Substitutions at the Interface of a Minibinder and a YhcH/YjgK/YiaL Family Protein

A lone phenylalanine, set in a loop, provides the only aromatic side chain at the site studied here on the YhcH/YjgK/YiaL family protein from Aminobacterium. The rest of the site mixes aliphatic, polar and charged residues across strands, loops and a helical segment. Variants of a 92-residue minibinder were each compared with the baseline, the best design up to that point. All structures were predicted by computation, and all outcomes were calculated from their interfaces rather than measured.

Target sequence: MILIFDMLNNASTYFCLGERFRKAFEFLDNLIPASLENGKYEIDGPSVFAIIQSATTKPKEAQVWEAHKKYADIQCLLSGEEWLGYAPLKTMEEALAYDAVRDFALYDGDGEYFQTKPGMFVIFFPHDVHKGCITQMRPARIRKIVVKVELP

Starting binder and initial baseline: GKKKPYVLSISDEYGFEEVFEEETLKEILQKAKEKSIEMNLEALYVRLNENGSIFVVLRNKEVIVHFFLSYPEPVPEEDRFKEEEVREVFKR

Backbone model:
């Protein structure tokens, strides 16, 4: 699977990815950010859940390259400005072996960077090594949501 | 107040953040060691950037924590290439 980057208004285009993705996008479509606190929210038990968090962006050098195997990430910025990094897994070198309990591995290498804004989403699949919470300017507060979608 | 040249940023996946500043590499590394012990953290990964800045991924039973140490620019010559000393800070 390859990185997907699109507007939330186009989410129905991606329902073909499966029922768990459809449930994730329906949750995002009904989201009222001001009414939800940071934390973990179950959408479909352990198969689909969301993490809402606040963070301060940092230079890209302060963030690490990571990837997941069990879950895909759907990442949406709720407020502020955020740059993300992306690299294909095959171009990266393993830096920390996969941790099945927490579903992550770390990588060394380089990649491409792009900016997101509220109203957009990004899907990272297991072969999409990524970074988040990046600024190219001064550190700033953001609020974001990551929906974890368990893959078959 | 006066901004000090060495900065340690500590954060986790749930929005916790702390920042510390010190005049010397030795002092900021001591702070990093103290926080690592205080938070009962085990280092998983240590990376040195080209400019000498250091990123550490640490964990306890419940959370992954990131330490990011920023060096002043330009990096003082006596503080360059101190990878082994930094890695030693996080050994238990």
């Amino acid at each position: 699977m390859i990185l997907i980057f699109d507007m939330l208004n186009n989410a129905s285009t991606y329902f073909c990815l499966g029922e768990r993705f459809r449930k994730a996008f329906e949750f995002l479509d009904n989201l009222i950010p001001a009414s939800l606190e940071n934390g973990k929210y179950e959408i479909d038990g352990p198969s689909v859940f969301a993490i809402i968090q606040s963070a301060t962006t940092k230079p890209k050098e302060a963030q690490v390259w990571e990837a997941h195997k069990k879950y895909a990430d759907i990442q949406c910025l709720l407020s502020g400005e955020e740059w993300l990094g992306y690299a294909p897994l095959k171009t990266m070198e393993e830096a920390l072996a996969y941790d099945a309990v927490r579903d992550f591995a770390l990588y060394d290498g380089d990649g491409e960077y792009f900016q997101t804004k509220p109203g957009m989403f990004v899907i990272f699949f297991p072969h999409d090594v990524h970074k988040g919470c990046i600024t190219q300017m001064r550190p700033a507060r953001i609020r974001k949501i990551v929906v974890k979608v368990e893959l078959p | 107040g006066k901004k000090k040249p060495y900065v340690l940023s500590i954060s986790d996946e749930y929005g916790f953040e702390e920042v510390f500043e010190e005049e010397t590499l030795k002092e900021i590394l001591q702070k990093a060691k103290e926080k690592s012990i205080e938070m009962n953290l085990e280092a998983l990964y240590v990376r040195l950037n080209e400019n000498g800045s250091i990123f550490v991924v640490l964990r306890n039973k419940e959370v992954i924590v990131h330490f990011f140490l920023s060096y002043p620019e330009p990096v003082p010559e006596e503080d360059r290439f101190k990878e082994e000393e930094v890695r030693e800070v996080f050994k238990r």

(1) Changing binder Phe68 to Trp, in strand 5, gave a design predicted to bind far more tightly. The phenylalanine had rested on target Ala62, whereas the tryptophan covered both Ala62 and Pro59, and binder Asn51 also came against target Glu61. The larger ring probably helped by reaching more of the surface around Ala62. This design became the baseline.

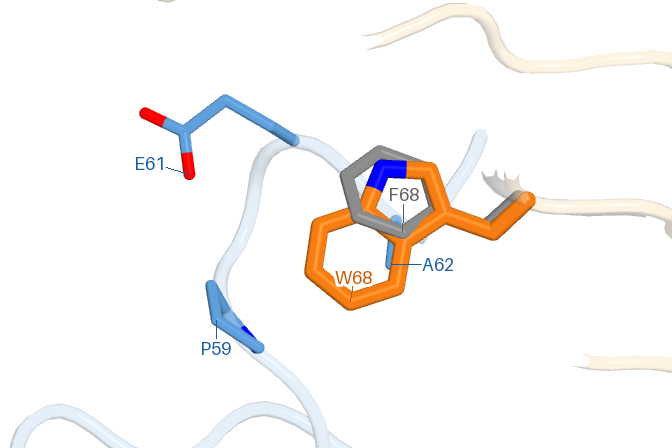
Phe68 to Trp beside target Pro59, Glu61 and Ala62, with the old side chain in gray, the new one in orange and target residues in blue. Each close-up shows one of several predicted models, with close polar atoms joined by dashes; the text goes by what most predictions agree on, which may be fewer bonds.

(2) Arg47 to Lys in strand 3, together with Asn51 to Asp in a loop, lowered the predicted affinity. The arginine's hydrogen bonds to the backbone of target Glu61 and Gln63 gave way to a salt bridge from lysine to target Asp108, and binder Tyr45 lost some packing. Asp51 placed a negative charge beside that of Glu61. Repulsion there was a plausible cause, although the two substitutions were not separated. Neither was kept.

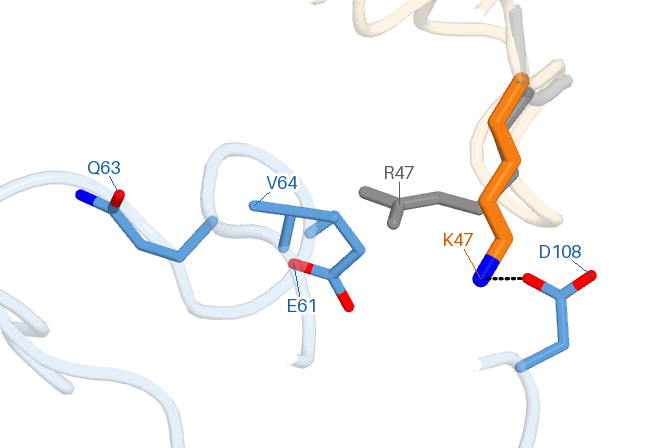
Arg47 to Lys, shown with target Glu61, Gln63, Val64 and Asp108.

(3) The loop substitutions Glu13 to Pro and Asn51 to Glu were computed to be strongly unfavorable and were discarded. Pro13 made a backbone hydrogen bond to target Gln53, which Glu13 had only grazed, but Glu51 again set a carboxylate next to target Glu61. This recurrence suggested that an acid suited position 51 poorly, though the proline may also have contributed.

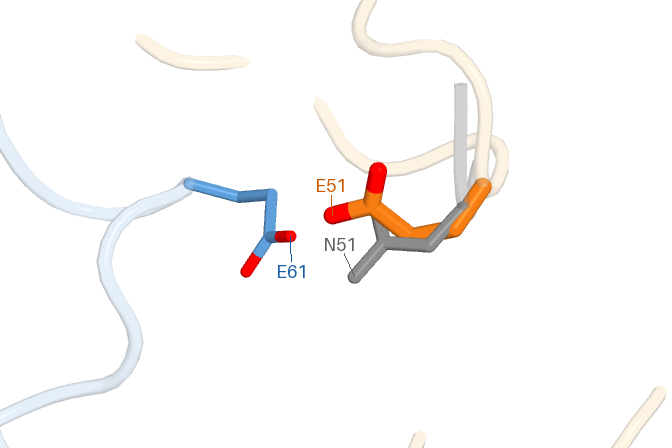
Asn51 to Glu next to target Glu61.

(4) With Arg47 to Lys and Phe55 to Pro, the design was expected to be a much stronger binder. Lys47 again exchanged the arginine's backbone bonds for a salt bridge to target Asp108, and the like-charge approach to target Lys131 disappeared. In strand 4, Phe55 had lain across target Ala62, Gln63 and Val64; proline touched only Val64, which binder Val57 now reached as well. Binder Glu13 and Tyr14 gained contacts with target Gln53 and Ile51, respectively. A compact residue and better charge pairing may have let the sheet settle, but neither substitution could be credited alone. Both joined Trp68 in the new baseline.

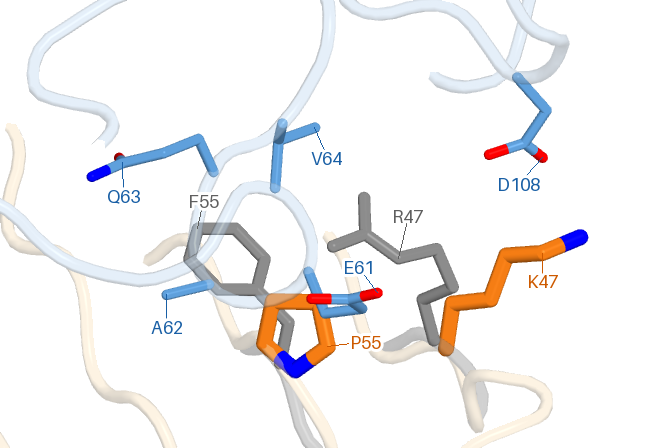
Phe55 to Pro and Arg47 to Lys, with target Glu61, Ala62, Gln63, Val64 and Asp108.

(5) Lys61 to Asp, in a binder loop, left the predicted affinity about the same and was not retained. Either residue only brushed target Arg102, which probably explained why reversing the charge mattered so little.

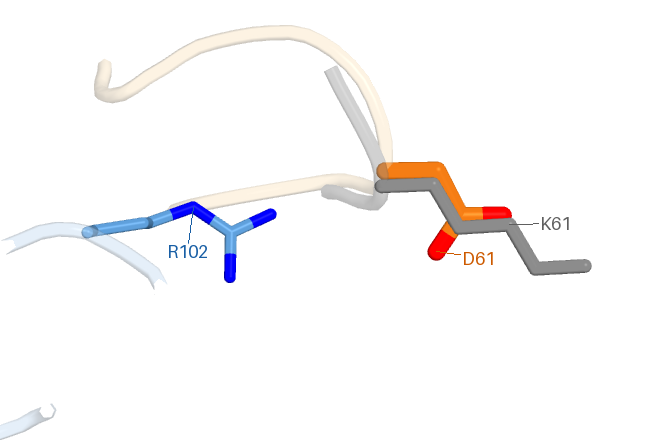
Lys61 to Asp near target Arg102.

(6) The design combining Asn49 to Tyr and Pro55 to Ile was far inferior by the score, so the baseline stood. Loop residue 49 still lay against target Glu61, but its hydrogen bond moved from the backbone of Glu61 to that of Gln63. Ile55 touched target Ala62 as well as Val64, while binder Lys47 lost its packing against target Asp108. The added bulk at either position may have disturbed the fit.

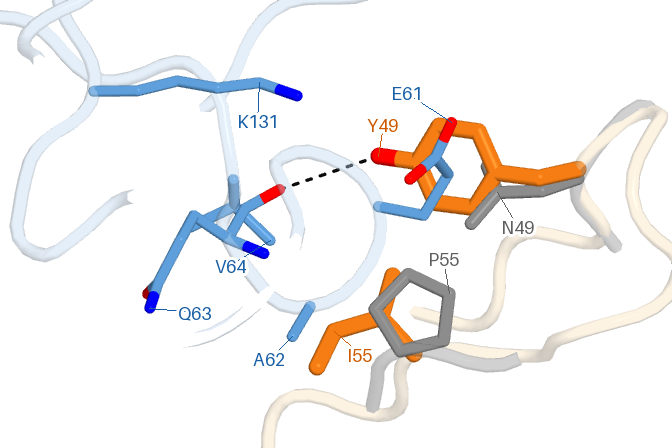
Pro55 to Ile and Asn49 to Tyr, with target Glu61, Ala62, Gln63, Val64 and Lys131.

(7) Glu17 to His, in strand 2, was computed to be neutral and was not adopted. The glutamate had contacted target Ala55, hydrogen-bonded to the side chain and backbone of Thr56, and formed a salt bridge with Arg141. Histidine merely leaned on Thr56. New hydrogen bonds from binder Ser11 to target Lys58, and from the binder Gly15 backbone to Arg141, may have compensated.

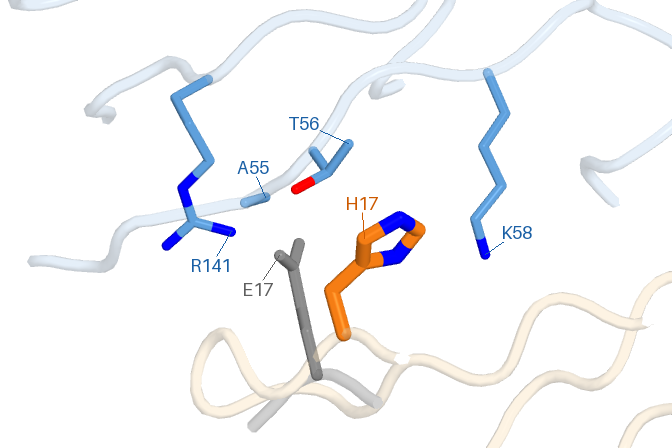
Glu17 to His among target Ala55, Thr56, Lys58 and Arg141.

(8) Glu17 to Asn was likewise predicted to bind about as tightly as the baseline, which remained in place. Asparagine gave up the salt bridge but touched target Thr56 and hydrogen-bonded to Lys58, while binder Gly15 again bonded to target Arg141. This region appeared to accept alternative polar arrangements.

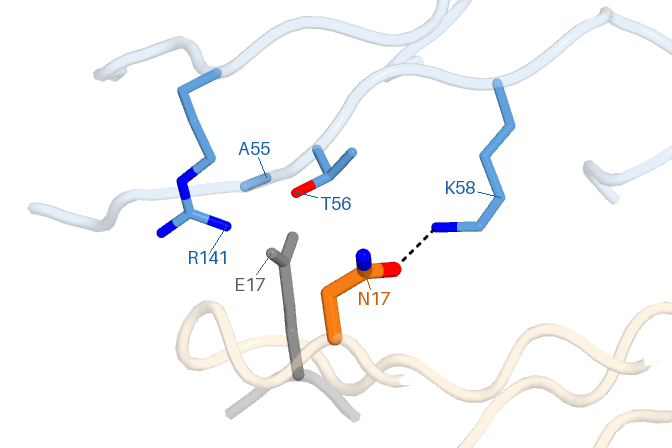
Glu17 to Asn, with target Ala55, Thr56, Lys58 and Arg141.

(9) Ser11 to Asp, in strand 1, made no appreciable difference to the predicted affinity and was set aside. A marginal contact with target Lys58 became a salt bridge, but the cost of stripping water from both charges may have cancelled their attraction.

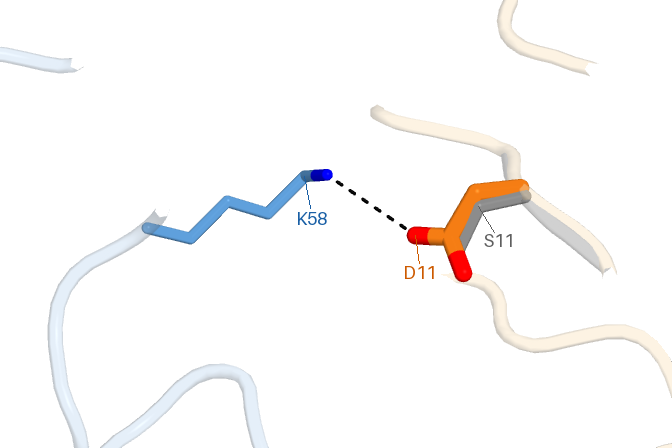
Ser11 to Asp beside target Lys58.

(10) Changing Trp68 to Tyr gave an equivalent design by the score, and tryptophan stayed. Tyrosine kept the contact with target Ala62 and lay against Glu61 instead of Pro59. The Pro59 contact thus seemed dispensable when an aromatic side chain reached another neighbor of Ala62.

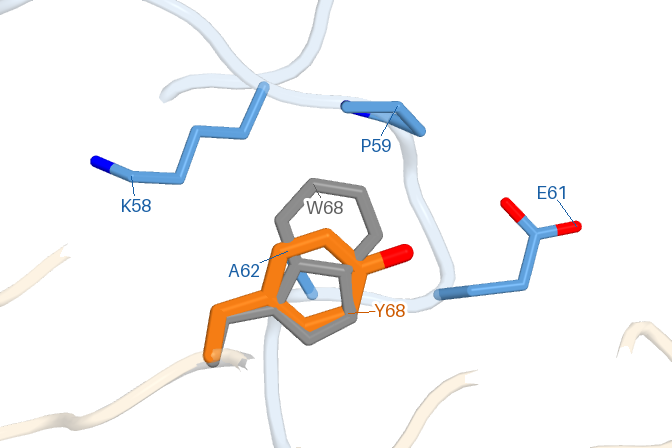
Trp68 to Tyr, shown with target Lys58, Pro59, Glu61 and Ala62.

(11) Leu44 to Val, in strand 3, was expected to yield neither a stronger nor a weaker binder and was not carried forward. Both side chains met target Leu96, so the shorter one apparently sufficed for this hydrophobic contact.

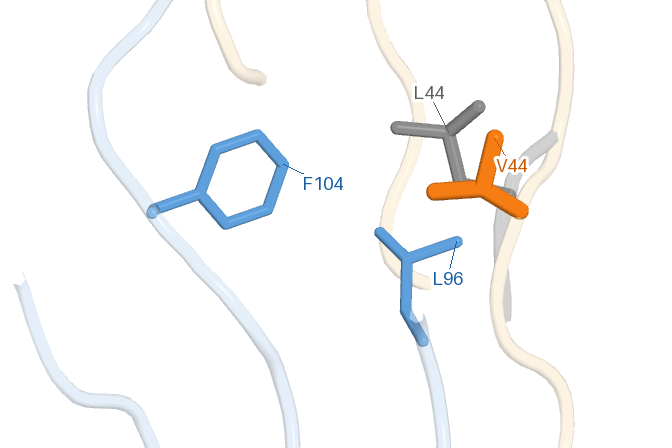
Leu44 to Val near target Leu96 and Phe104.

(12) Glu13 to Gln with Glu17 to Tyr was computed to be about neutral, leaving the baseline unchanged. Residue 13 lost its backbone bond to target Gln53, and Tyr17 replaced the glutamate's polar bonds with packing against target Thr56 and Lys58. Hydrogen bonds gained by binder Ser11, Gly15 and Trp68 possibly offset these losses.

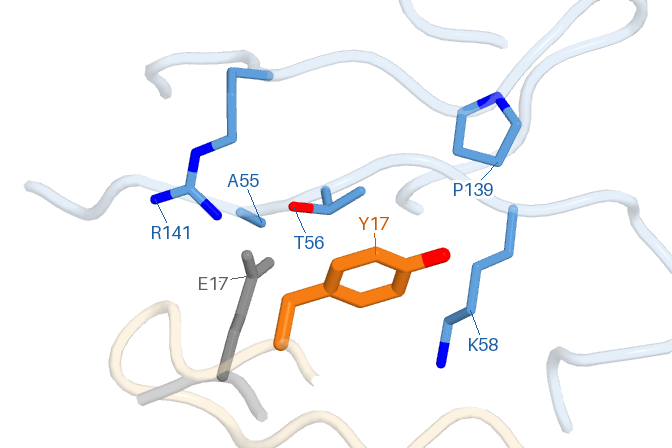
Glu17 to Tyr, with target Ala55, Thr56, Lys58, Pro139 and Arg141.

(13) Predicted affinity held steady when binder Glu62 was changed to Asn, and the substitution was not kept. This loop residue had only skimmed target Arg102, and asparagine found no lasting partner, so there was presumably little to lose.

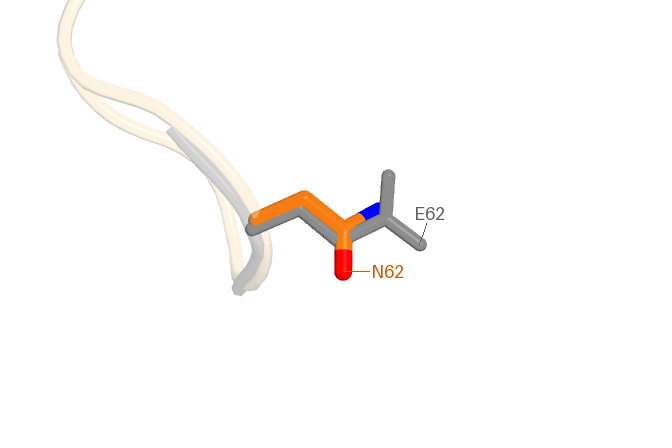
Glu62 to Asn, with no target residue near enough to be drawn.

(14) Tyr14 to Lys and Asn51 to Thr, both in loops, left the design level with the baseline by the score and were not adopted. Lys14 abandoned the tyrosine's contact with target Ile51, while Thr51 stayed against target Glu61. Tolerance of an uncharged threonine was consistent with charge having been the difficulty with Asp51 and Glu51.

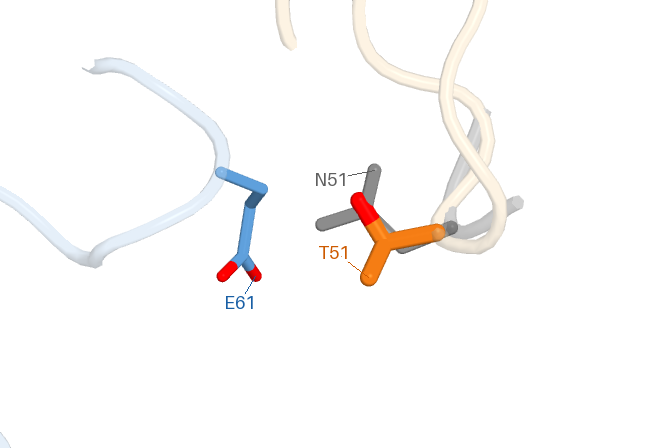
Asn51 to Thr next to target Glu61.

(15) With Ser9 to Phe in strand 1 and Ser53 to Tyr in a loop, the design was predicted to bind far more weakly and was rejected. The serines had scarcely reached target Lys58 and Glu61, respectively. Phe9 pressed against target Thr56 and Lys58, and Tyr53 against target Pro59. These added contacts did not explain the decline, although large rings may have crowded the margin of the interface.

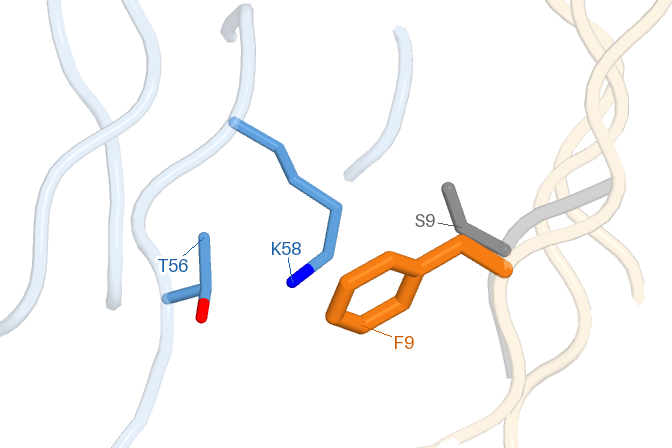
Ser9 to Phe beside target Thr56 and Lys58.

(16) Tyr14 to Leu with Trp68 to Met gave a much lower predicted affinity, and the baseline was retained. Leucine preserved the contact with target Ile51, but methionine touched only target Ala62, giving up Pro59, and binder Glu13 lost its bond to target Gln53. Because design 14 had tolerated lysine at position 14 and the loss of that same bond, removal of the aromatic ring at 68 was the likelier cause.

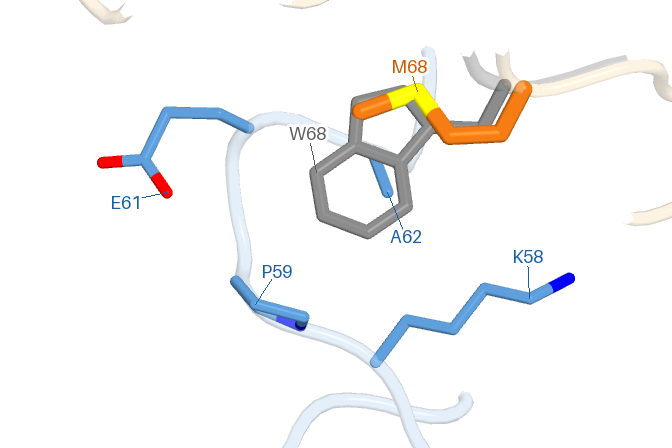
Trp68 to Met, with target Lys58, Pro59, Glu61 and Ala62.

(17) Pairing Lys61 to Asp with Phe67 to Tyr was computed to be neither favorable nor unfavorable, and neither was kept. Asp61 turned a glancing contact with target Arg102 into a backbone hydrogen bond, with no evident benefit. Position 67, in strand 5, made no persistent target contact with either ring.

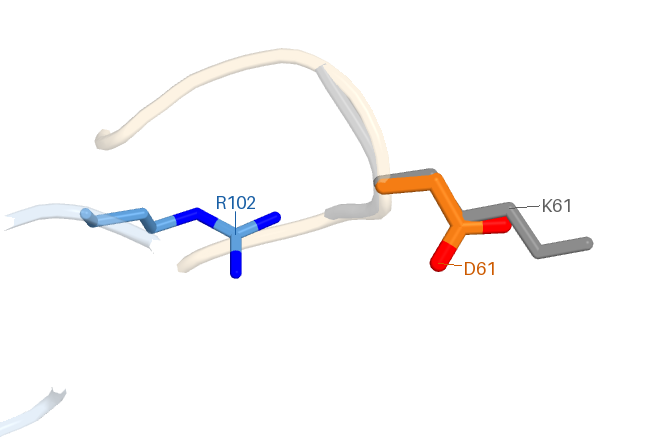
Lys61 to Asp, shown with target Arg102.

(18) Asn51 to Pro and Arg59 to Val gave a design expected to bind much like the baseline, which it did not replace. Proline withdrew from target Glu61, and binder Glu50 moved against that residue despite their like charges. In strand 4, Arg59 had formed a salt bridge with target Asp99 while lying against the positive target Arg102; valine instead rested on Arg102 and Phe104. Relief of repulsion and new nonpolar packing may have balanced the lost bridge.

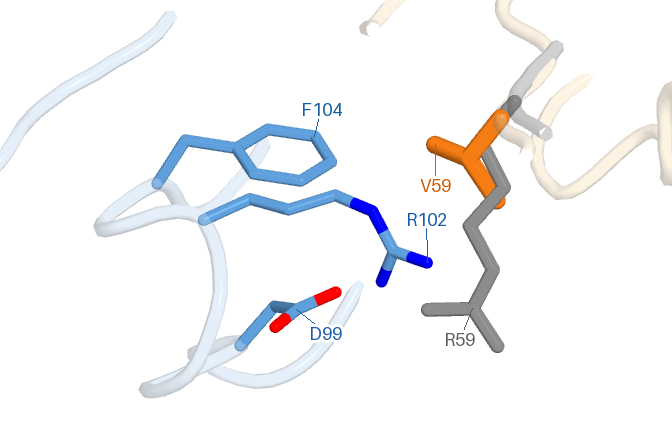
Arg59 to Val among target Asp99, Arg102 and Phe104.

Design 4 was the best overall. It carried Phe68 to Trp, Arg47 to Lys and Phe55 to Pro, had a confidently modelled interface, and was predicted to bind far more tightly than the starting binder.

Its sequence: GKKKPYVLSISDEYGFEEVFEEETLKEILQKAKEKSIEMNLEALYVKLNENGSIPVVLRNKEVIVHFWLSYPEPVPEEDRFKEEEVREVFKR

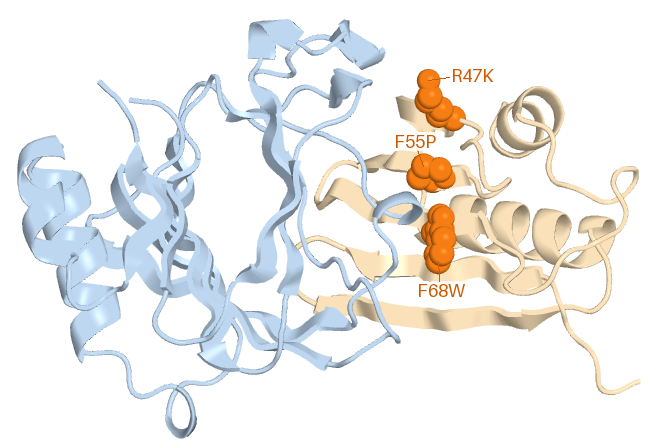
The whole final complex, with the target in pale blue, the binder in pale orange and side chains that differ from the start as orange spheres.

Taken together, the predictions favored a large aromatic residue, Trp or Tyr, at binder position 68 over target Ala62. They also favored the combination of Lys47, paired with target Asp108, and a compact Pro55 on target Val64. Binder Tyr45 and Val57 covered target Val64 and Leu106, and binder Ile64 lay on target Arg102 and Phe104, although these three positions were never varied. Binder positions 11, 17, 44, 61 and 62 tolerated the replacements tried, and an extra salt bridge or hydrogen bond did not by itself ensure higher predicted affinity. The predictions disfavored Phe at 68 and, on the less certain evidence of paired substitutions, Met at 68, an acid at 51 beside target Glu61, and added bulk at 49 and 55 or at 9 and 53.